# Fitting a nanobody to the cyclophilin domain of PPIL2

The surface this nanobody covers mixes aromatic and aliphatic side chains with polar loops and several arginines and lysines. It belongs to the cyclophilin-type domain of the human RING-type E3 ubiquitin-protein ligase PPIL2. All structures and outcomes here are computed predictions, and real binding may differ.

Target: KKGYVRLHTNKGDLNLELHCDLTPKTCENFIRLCKKHYYDGTIFHRSIRNFVIQGGDPTGTGTGGESYWGKPFKDEFRPNLSHTGRGILSMANSGPNSNRSQFFITFRSCAYLDKKHTIFGRVVGGFDVLTAMENVESDPKTDRPKEEIRIDATTV

Starting nanobody: EVQLVESGGGLVQPGRSLTLSCAASGFISDDYIIGWYRQAPGKQRELVAAILDKATGYADSVKGRFTISRDNAKNSIYLQMNSLRPEDTALYYCAAFRLAGGPPYWGQGTQVTVSS

The two are predicted to dock like this:
Amino acid sequence: KKGYVRLHTNKGDLNLELHCDLTPKTCENFIRLCKKHYYDGTIFHRSIRNFVIQGGDPTGTGTGGESYWGKPFKDEFRPNLSHTGRGILSMANSGPNSNRSQFFITFRSCAYLDKKHTIFGRVVGGFDVLTAMENVESDPKTDRPKEEIRIDATTV
Amino acid sequence: EVQLVESGGGLVQPGRSLTLSCAASGFISDDYIIGWYRQAPGKQRELVAAILDKATGYADSVKGRFTISRDNAKNSIYLQMNSLRPEDTALYYCAAFRLAGGPPYWGQGTQVTVSS
């Protein structure tokens, strides 16, 4: 069974399909954080052309964010899920079993991330918005978009 | 704080090979994504090759021609560039980061110019 979330960004809407059937704890974390408005007003603090766009940190620093439960949770790797293609939704982390709130969306295939980052969904609508996000130039020292890319709200 | 220093750039003719090196001032654990990026004049910086632990990935434009590798004993990362083309002309950077581990470490860049 799949879940669905819409990110309402200042660049437009991204429609996400979540793999609730394959990565249930990761999807629950994301959905519950959306329902408590955790991502409202957060930015995509890192964007790298031909790689990923990353967000989900309320501090905006890349070092913050917390899971719905207030503690890190386990990776949910699945052999049938790969970072192949554009629009793969996956968890950022700082090592094994360190998932909290930060996530990224691929701009292109990143299969080297397989078995290191939990894939929990994919973009199913708004690829024009994703392209608009990628086209925002980033600061070469920090990879922060020079024009803010922000989640205004989420719809579960 | 880890510092990254690129070397090995230069002027080469089309079809030739070049090896770039990225020396790290300290140990970079295997949960860091280490990549080679390039910025051609008038273009945005782009990822061309990446390694995480033992897994590698490449941009379509360089796949089959470039190889990234890592030597943990020397704290070094390499980019072997074969069959070079004029469009590979760019300033090449190495970088290391974790996706939730704070700001990346970036090198200063090394220039590669492919011209007749």

Numbering runs sequentially along each chain, without an antibody scheme. Substitutions are always in the binder, and each candidate is compared with the parent sequence, the best design at that point.

## Candidate 1

Problem: Leu52 in CDR2 rests against target Leu113 and Lys116, while Pro104 in CDR3 grazes target Arg46. Would switching to Leu52Arg+Pro104Asp improve the design?

Solution: No, the predicted change is lateral, and the parent sequence stays. Asp104 forms a salt bridge with target Arg46, while Arg52 leaves Leu113 and puts positive charge beside Lys116. The attraction and repulsion may cancel.

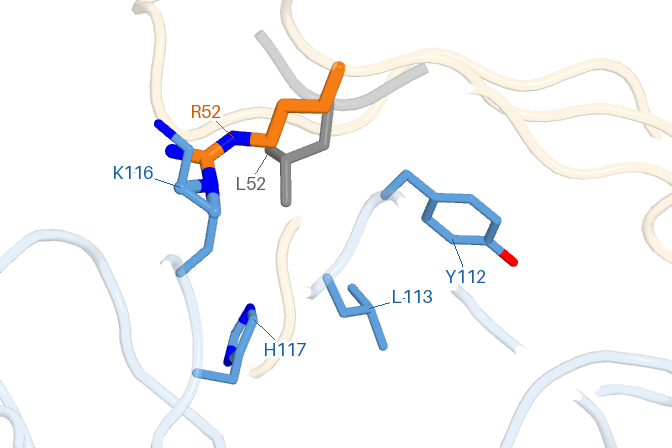
Leu52Arg is shown near target Leu113 and Lys116, with the old side chain gray, the new one orange and target residues blue. Each close-up shows one of several predicted models, with close polar atoms joined by dashes; the discussion ignores those that don't recur across predictions.

## Candidate 2

Problem: Arg98 in CDR3 lies against target Ser94 and hydrogen-bonds to its backbone, while its own backbone bonds to target Arg46. After Arg98Tyr, does the nanobody bind more or less avidly?

Solution: More avidly, the prediction suggests, and this becomes the parent sequence. Tyr98 keeps the Ser94 packing and the Arg46 bond. Binder Asp31 gains a salt bridge with target Lys116, and the backbone of binder Leu99 bonds to Arg46. The stiffer side chain may help seat the surrounding loops.

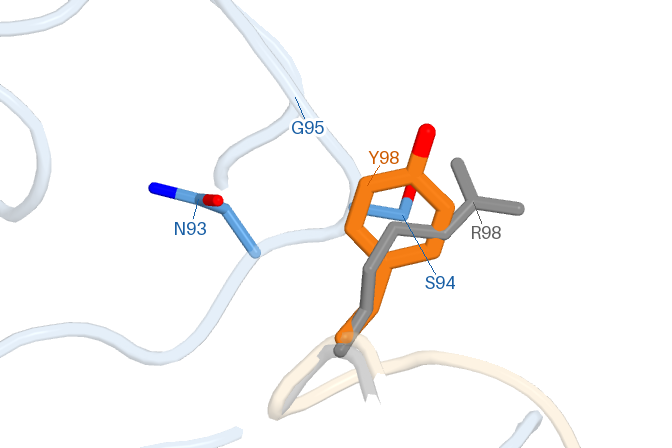
Arg98Tyr is shown beside target Asn93, Ser94 and Gly95.

## Candidate 3

Problem: Asp31 in CDR1 touches target Gly95 and Pro96 and pairs with Lys116; Thr56 in CDR2 skims target Tyr112. Does Asp31Tyr+Thr56Ile bind more tightly than the parent sequence?

Solution: No; predicted binding is weaker. Tyr31 spreads over the same target residues and Asn93 but cannot make the salt bridge, while Ile56 stays peripheral. The lost charge pair is a plausible cause, though neither substitution is isolated.

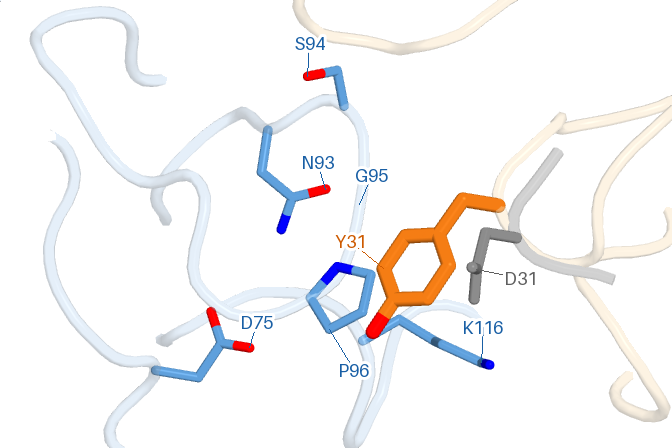
Asp31Tyr is shown with target Asn93, Gly95, Pro96 and Lys116.

## Candidate 4

Problem: Ala55 in CDR2 sits against target Tyr112. True or false: Ala55Gly would boost affinity.

Solution: False; computed affinity stays level, and alanine remains. Glycine nearly loses touch with Tyr112, suggesting that the methyl group contributes little.

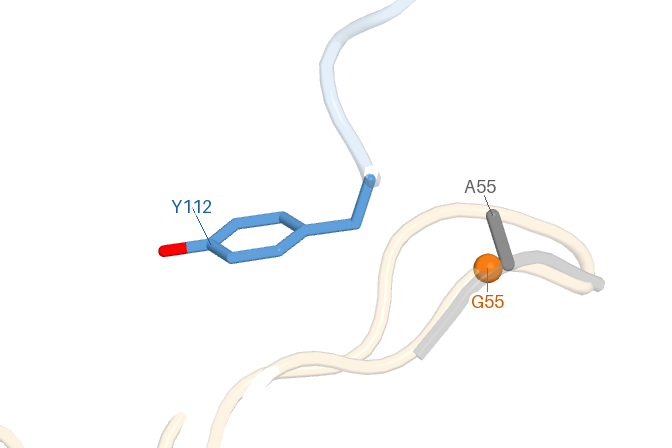
Ala55Gly is shown beside target Tyr112.

## Candidate 5

Problem: Binder Leu52 contacts target Leu113 and Lys116. Is Leu52Phe likely to harm binding?

Solution: Yes, harm is predicted. Phe52 also reaches target Tyr112, but binder Asp31 loses its hold on target Gly95, Pro96 and Lys116. The rigid ring may shift the neighboring CDR1 out of place.

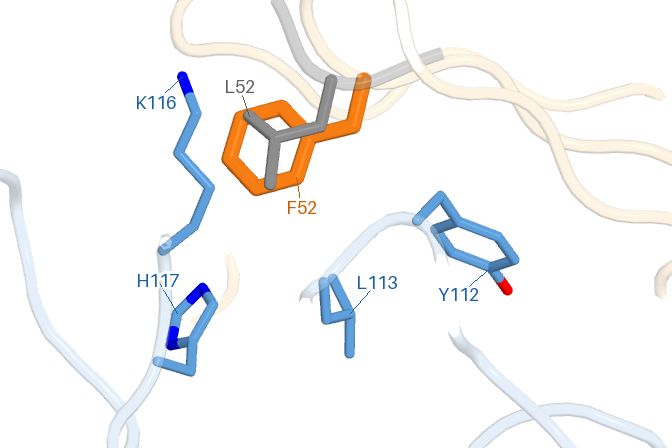
Leu52Phe is shown among target Tyr112, Leu113 and Lys116.

## Candidate 6

Problem: Binder Ala55 touches target Tyr112, and binder Tyr98 meets target Ser94 and Arg46. Would Ala55Ser+Tyr98Arg improve on the parent sequence?

Solution: No, it is a predicted setback. Both positions keep these contacts, but the salt bridge from binder Asp31 and the bond from binder Leu99 to Arg46 disappear. These arrived with tyrosine in candidate 2, so the return to arginine is the likelier cause.

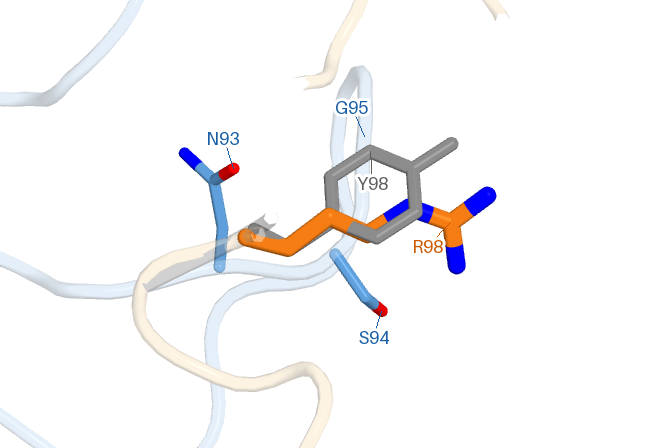
Tyr98Arg is shown beside target Asn93, Ser94 and Gly95.

## Candidate 7

Problem: Phe97 in CDR3 leans on target Phe51. After Phe97Ala, is binding more or less avid?

Solution: Less avid, according to the model. Ala97 no longer reaches Phe51, and the backbones of binder Tyr98 and Leu99 lose their hydrogen bonds to target Arg46. The ring probably both covers a hydrophobic patch and braces CDR3.

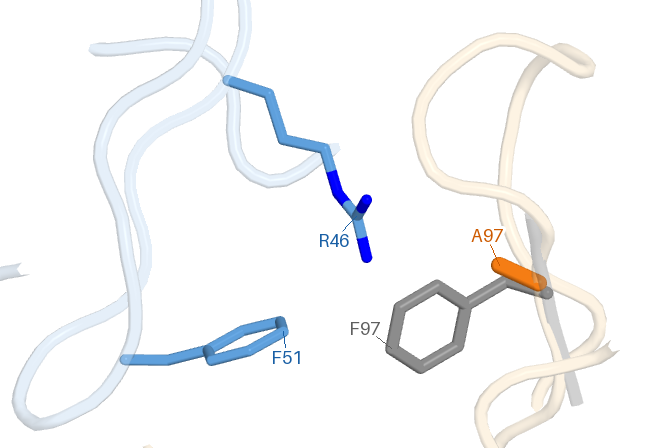
Phe97Ala is shown with target Arg46 and Phe51.

## Candidate 8

Problem: Leu99 in CDR3 nestles among target Phe51, Gln54, Ala92, Phe104 and His117. Does the Leu99Val variant bind more tightly?

Solution: No; predicted binding is far weaker. Val99 keeps its backbone hydrogen bonds but loses packing against Phe51 and Gln54. Valine is shorter and branches closer to the backbone, so it probably leaves this pocket partly empty.

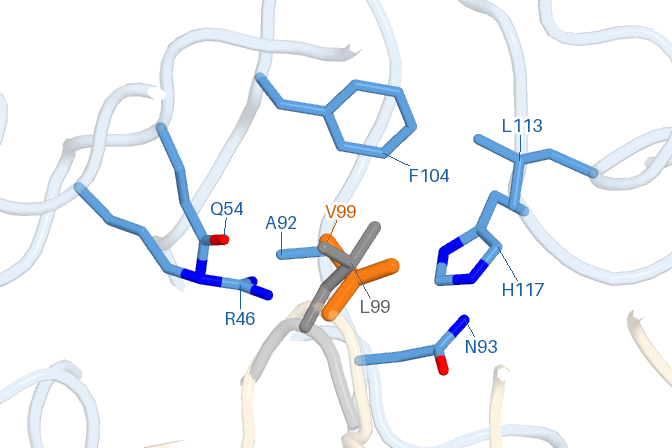
Leu99Val is shown among target Gln54, Ala92, Phe104 and His117.

## Candidate 9

Problem: Tyr32 in CDR1 has no lasting target contact, and Gly102 in CDR3 only brushes target Arg46 and Thr63. True or false: Tyr32Arg+Gly102Ser would raise affinity.

Solution: True, predicted affinity rises slightly, and both substitutions enter the parent sequence. Neither new residue steadily touches the target, and binder Leu99 loses its bond to Arg46 and its packing against target Gln54. The contacts do not explain the gain.

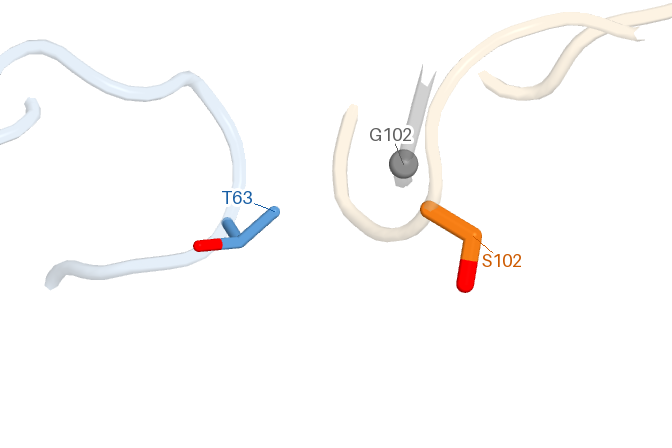
Gly102Ser is shown near target Thr63.

## Candidate 10

Problem: Ile33 in CDR1 touches target Leu113. Ala100 in CDR3 fits against target Ala92 and Asn93, bonding to the latter backbone to backbone. Is Ile33Lys+Ala100His likely to be harmful?

Solution: Yes, severe harm is expected. The model cannot place this nanobody reliably, so its contacts are unknown. Charge on a hydrophobic patch, bulk in a tight space, or both could be responsible.

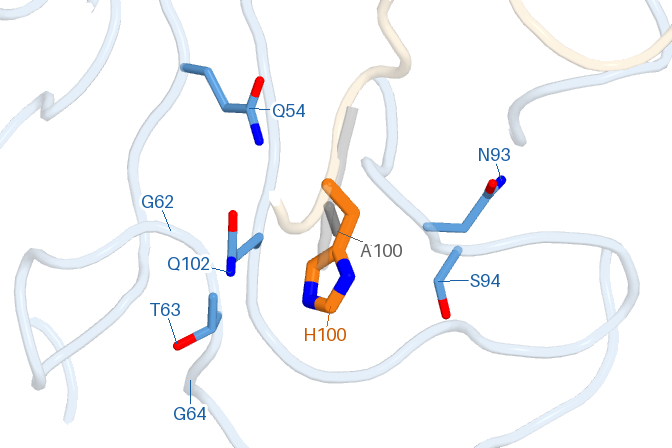
Ala100His is shown with target Gln54, Asn93 and Gln102.

## Candidate 11

Problem: Gly57 in CDR2 lies just within reach of target Tyr112. Would adopting Gly57Trp improve the design?

Solution: No, it is a large predicted setback. Trp57 meets Tyr112 and hydrogen-bonds to the backbone of target Ser109. However, binder Glu46 loses its bond to target Asn50, and binder Arg45 approaches the like-charged target Lys141. Fitting the large ring may displace the nanobody or strain a loop suited to glycine.

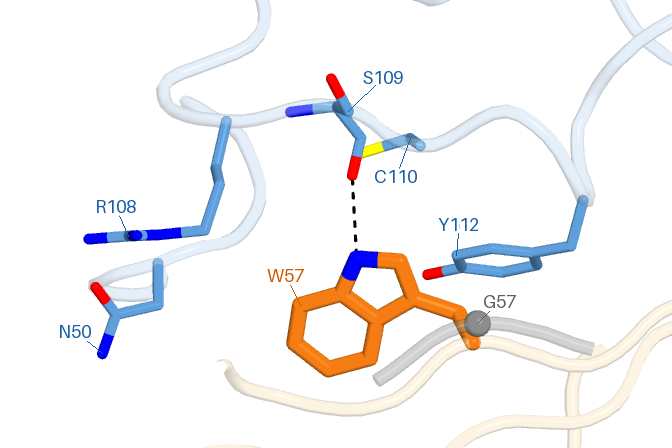
Gly57Trp is shown with target Asn50, Ser109 and Tyr112.

## Candidate 12

Problem: Binder Leu52 contacts target Leu113 and Lys116, and binder Ala55 contacts target Tyr112. After Leu52Ile+Ala55Gly, does the nanobody bind more or less avidly?

Solution: Apparently neither; modelled binding is unchanged, and the pair is dropped. Ile52 trades Leu113 for Tyr112 while keeping Lys116, and Gly55 largely withdraws. Position 52 seems to accept a similarly sized aliphatic side chain.

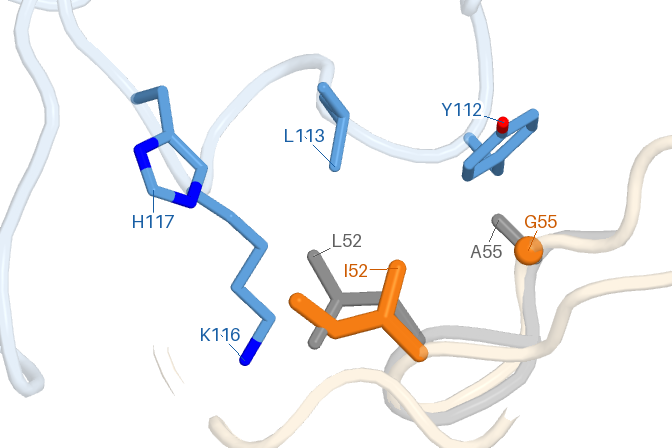
Leu52Ile+Ala55Gly is shown with target Tyr112, Leu113 and Lys116.

## Candidate 13

Problem: Binder Ala55 still rests on target Tyr112, in a parent sequence that now includes Arg32 and Ser102. Does Ala55Gly alone tighten binding?

Solution: No, predicted binding is essentially unchanged, so alanine stays. The Tyr112 contact fades as in candidate 4, again suggesting that it is dispensable.

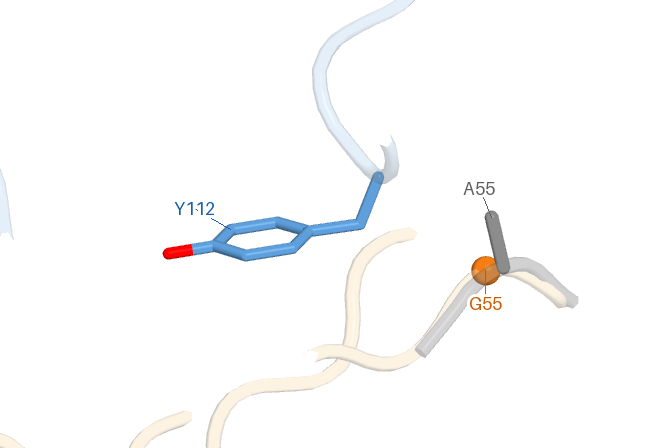
Ala55Gly is shown next to target Tyr112.

## Candidate 14

Problem: Binder Pro104 makes only glancing contact with target Arg46. True or false: Pro104Asp would boost affinity.

Solution: True, computed affinity goes up, and this becomes the parent sequence. Asp104 forms a salt bridge with Arg46, the probable source of the gain. Binder Leu99 also regains its packing against target Gln54, and binder Ala100 reaches target Gln102. Leu52Arg may have masked this benefit in candidate 1, although the parent sequence differed.

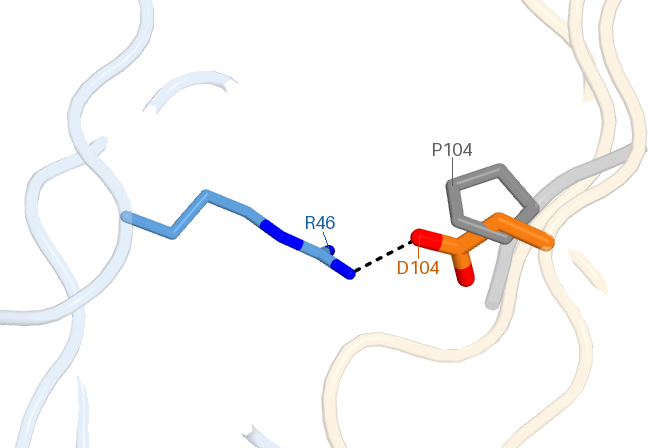
Pro104Asp is shown beside target Arg46.

## Candidate 15

Problem: Binder Ala55 lies against target Tyr112. Is Ala55Ser likely to hurt binding?

Solution: No, it is predicted to be neutral, and it is not carried forward. Serine keeps the contact, and its small hydroxyl seems easily accommodated. This supports blaming Tyr98Arg for the setback in candidate 6.

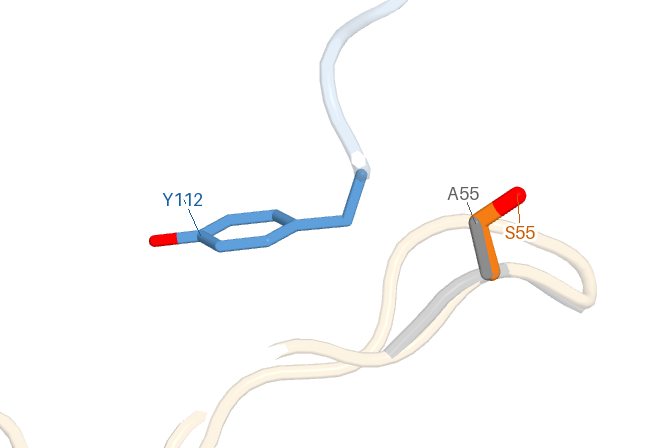
Ala55Ser is shown beside target Tyr112.

## Candidate 16

Problem: Binder Tyr98 covers target Ser94, and its backbone bonds to target Arg46. Would moving to Tyr98Ser be an improvement?

Solution: No, a large setback is predicted. Ser98 keeps the backbone bond but loses Ser94, and binder Asp53 loses its salt bridge with target Lys116. Tyrosine and arginine both reach Ser94, so serine is probably too short.

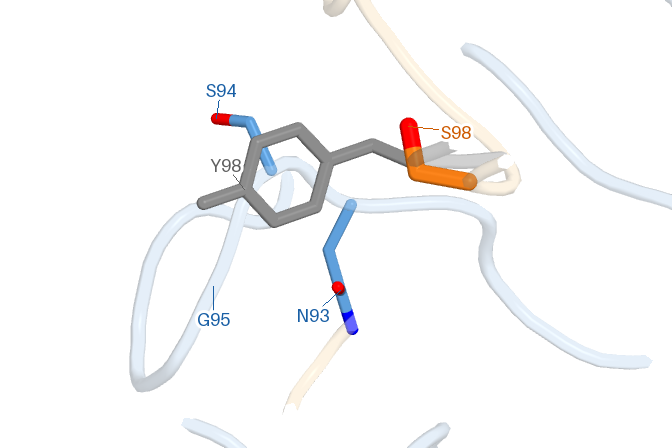
Tyr98Ser is shown with target Asn93, Ser94 and Gly95.

## Candidate 17

Problem: Binder Ala55 offers target Tyr112 a methyl group. After Ala55Trp, is binding more or less avid?

Solution: Less avid, the model suggests. Trp55 still lies against Tyr112, and no lost contact explains the decline. Since glycine and serine are tolerated, bulk may be the difficulty.

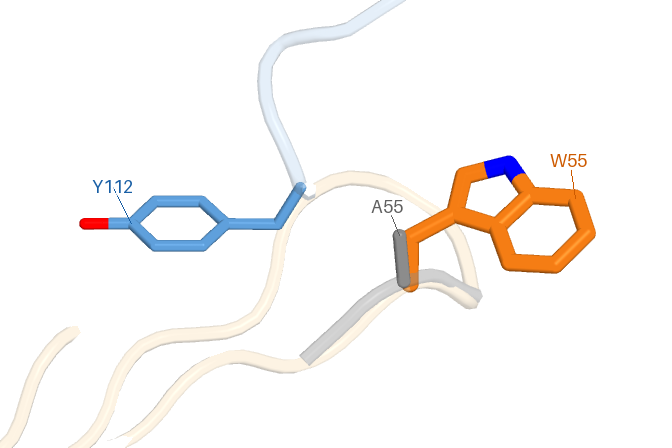
Ala55Trp is shown beside target Tyr112.

## Candidate 18

Problem: In CDR2, Ala50 presses against target Tyr112, which binder Thr56 only skims. Does Ala50Val+Thr56Tyr bind more tightly than the parent sequence?

Solution: No, expected binding is about the same, and neither substitution is kept. Val50 maintains the contact and Tyr56 stays marginal, so the added bulk seems to find little new surface.

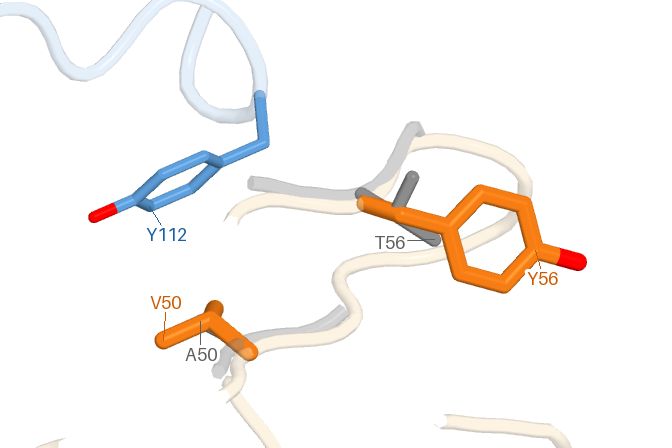
Ala50Val+Thr56Tyr is shown with target Tyr112.

## Candidate 19

Problem: Binder Phe97 sets its ring against target Phe51. True or false: Phe97Tyr would increase affinity.

Solution: False; predicted affinity stays level, and phenylalanine remains. Tyr97 preserves the Phe51 contact, although binder Tyr98 loses its backbone bond to target Arg46. Set beside the alanine result, this suggests that the ring matters and the hydroxyl adds little.

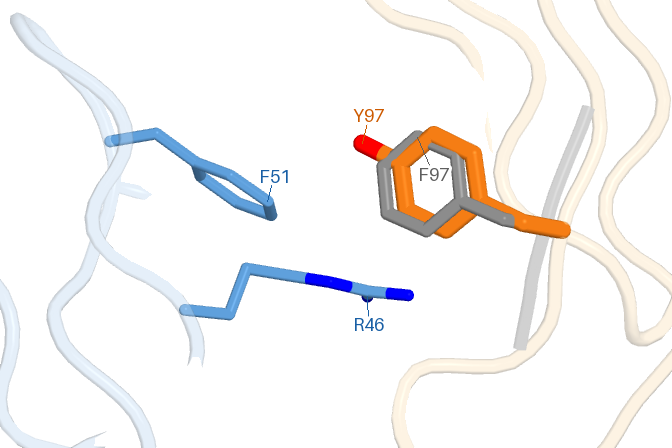
Phe97Tyr is shown with target Arg46 and Phe51.

## What this target wants from a binder

The best design is candidate 14, carrying Tyr32Arg+Arg98Tyr+Gly102Ser+Pro104Asp. It is predicted to bind far better than the starting nanobody, with a confidently modelled interface.

Final nanobody: EVQLVESGGGLVQPGRSLTLSCAASGFISDDRIIGWYRQAPGKQRELVAAILDKATGYADSVKGRFTISRDNAKNSIYLQMNSLRPEDTALYYCAAFYLAGSPDYWGQGTQVTVSS

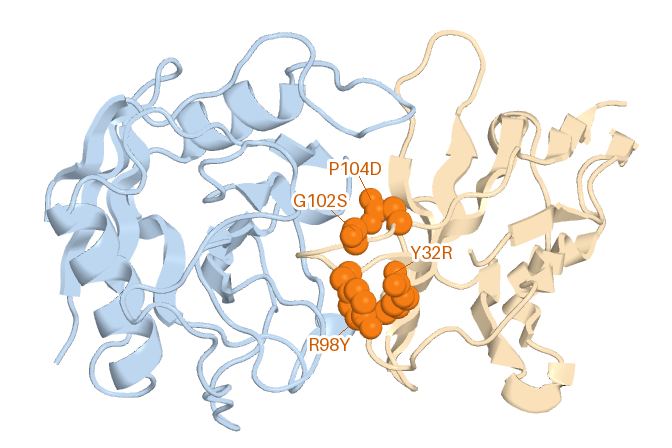
The final complex shows the target in pale blue and the binder in pale orange, with side chains that differ from the start as orange spheres.

The predictions favor an interface centered on the binder's CDR3: an aromatic ring at 97 against target Phe51, tyrosine at 98 over target Ser94, leucine at 99 filling the pocket, and aspartate at 104 opposite target Arg46. Binder Arg32 and Ser102 help slightly as a pair, for unclear reasons.

Around this center, the favored design meets positive charges with acids. Binder Asp31 and Asp53 pair with target Lys116, and binder Asp60 with target Arg108, though none is tested alone. The predictions also favor a medium aliphatic side chain at binder position 52, a small residue at 55, and keeping Gly57. Binder Ile33 and Ala100 are best left in place, as changing them together is very costly in the model.

The predictions argue against shrinking the side chains at binder positions 97 to 99, against large rings at 52, 55 or 57, and more tentatively against positive charge beside target Lys116. They favor new contacts that leave the rest of the interface seated.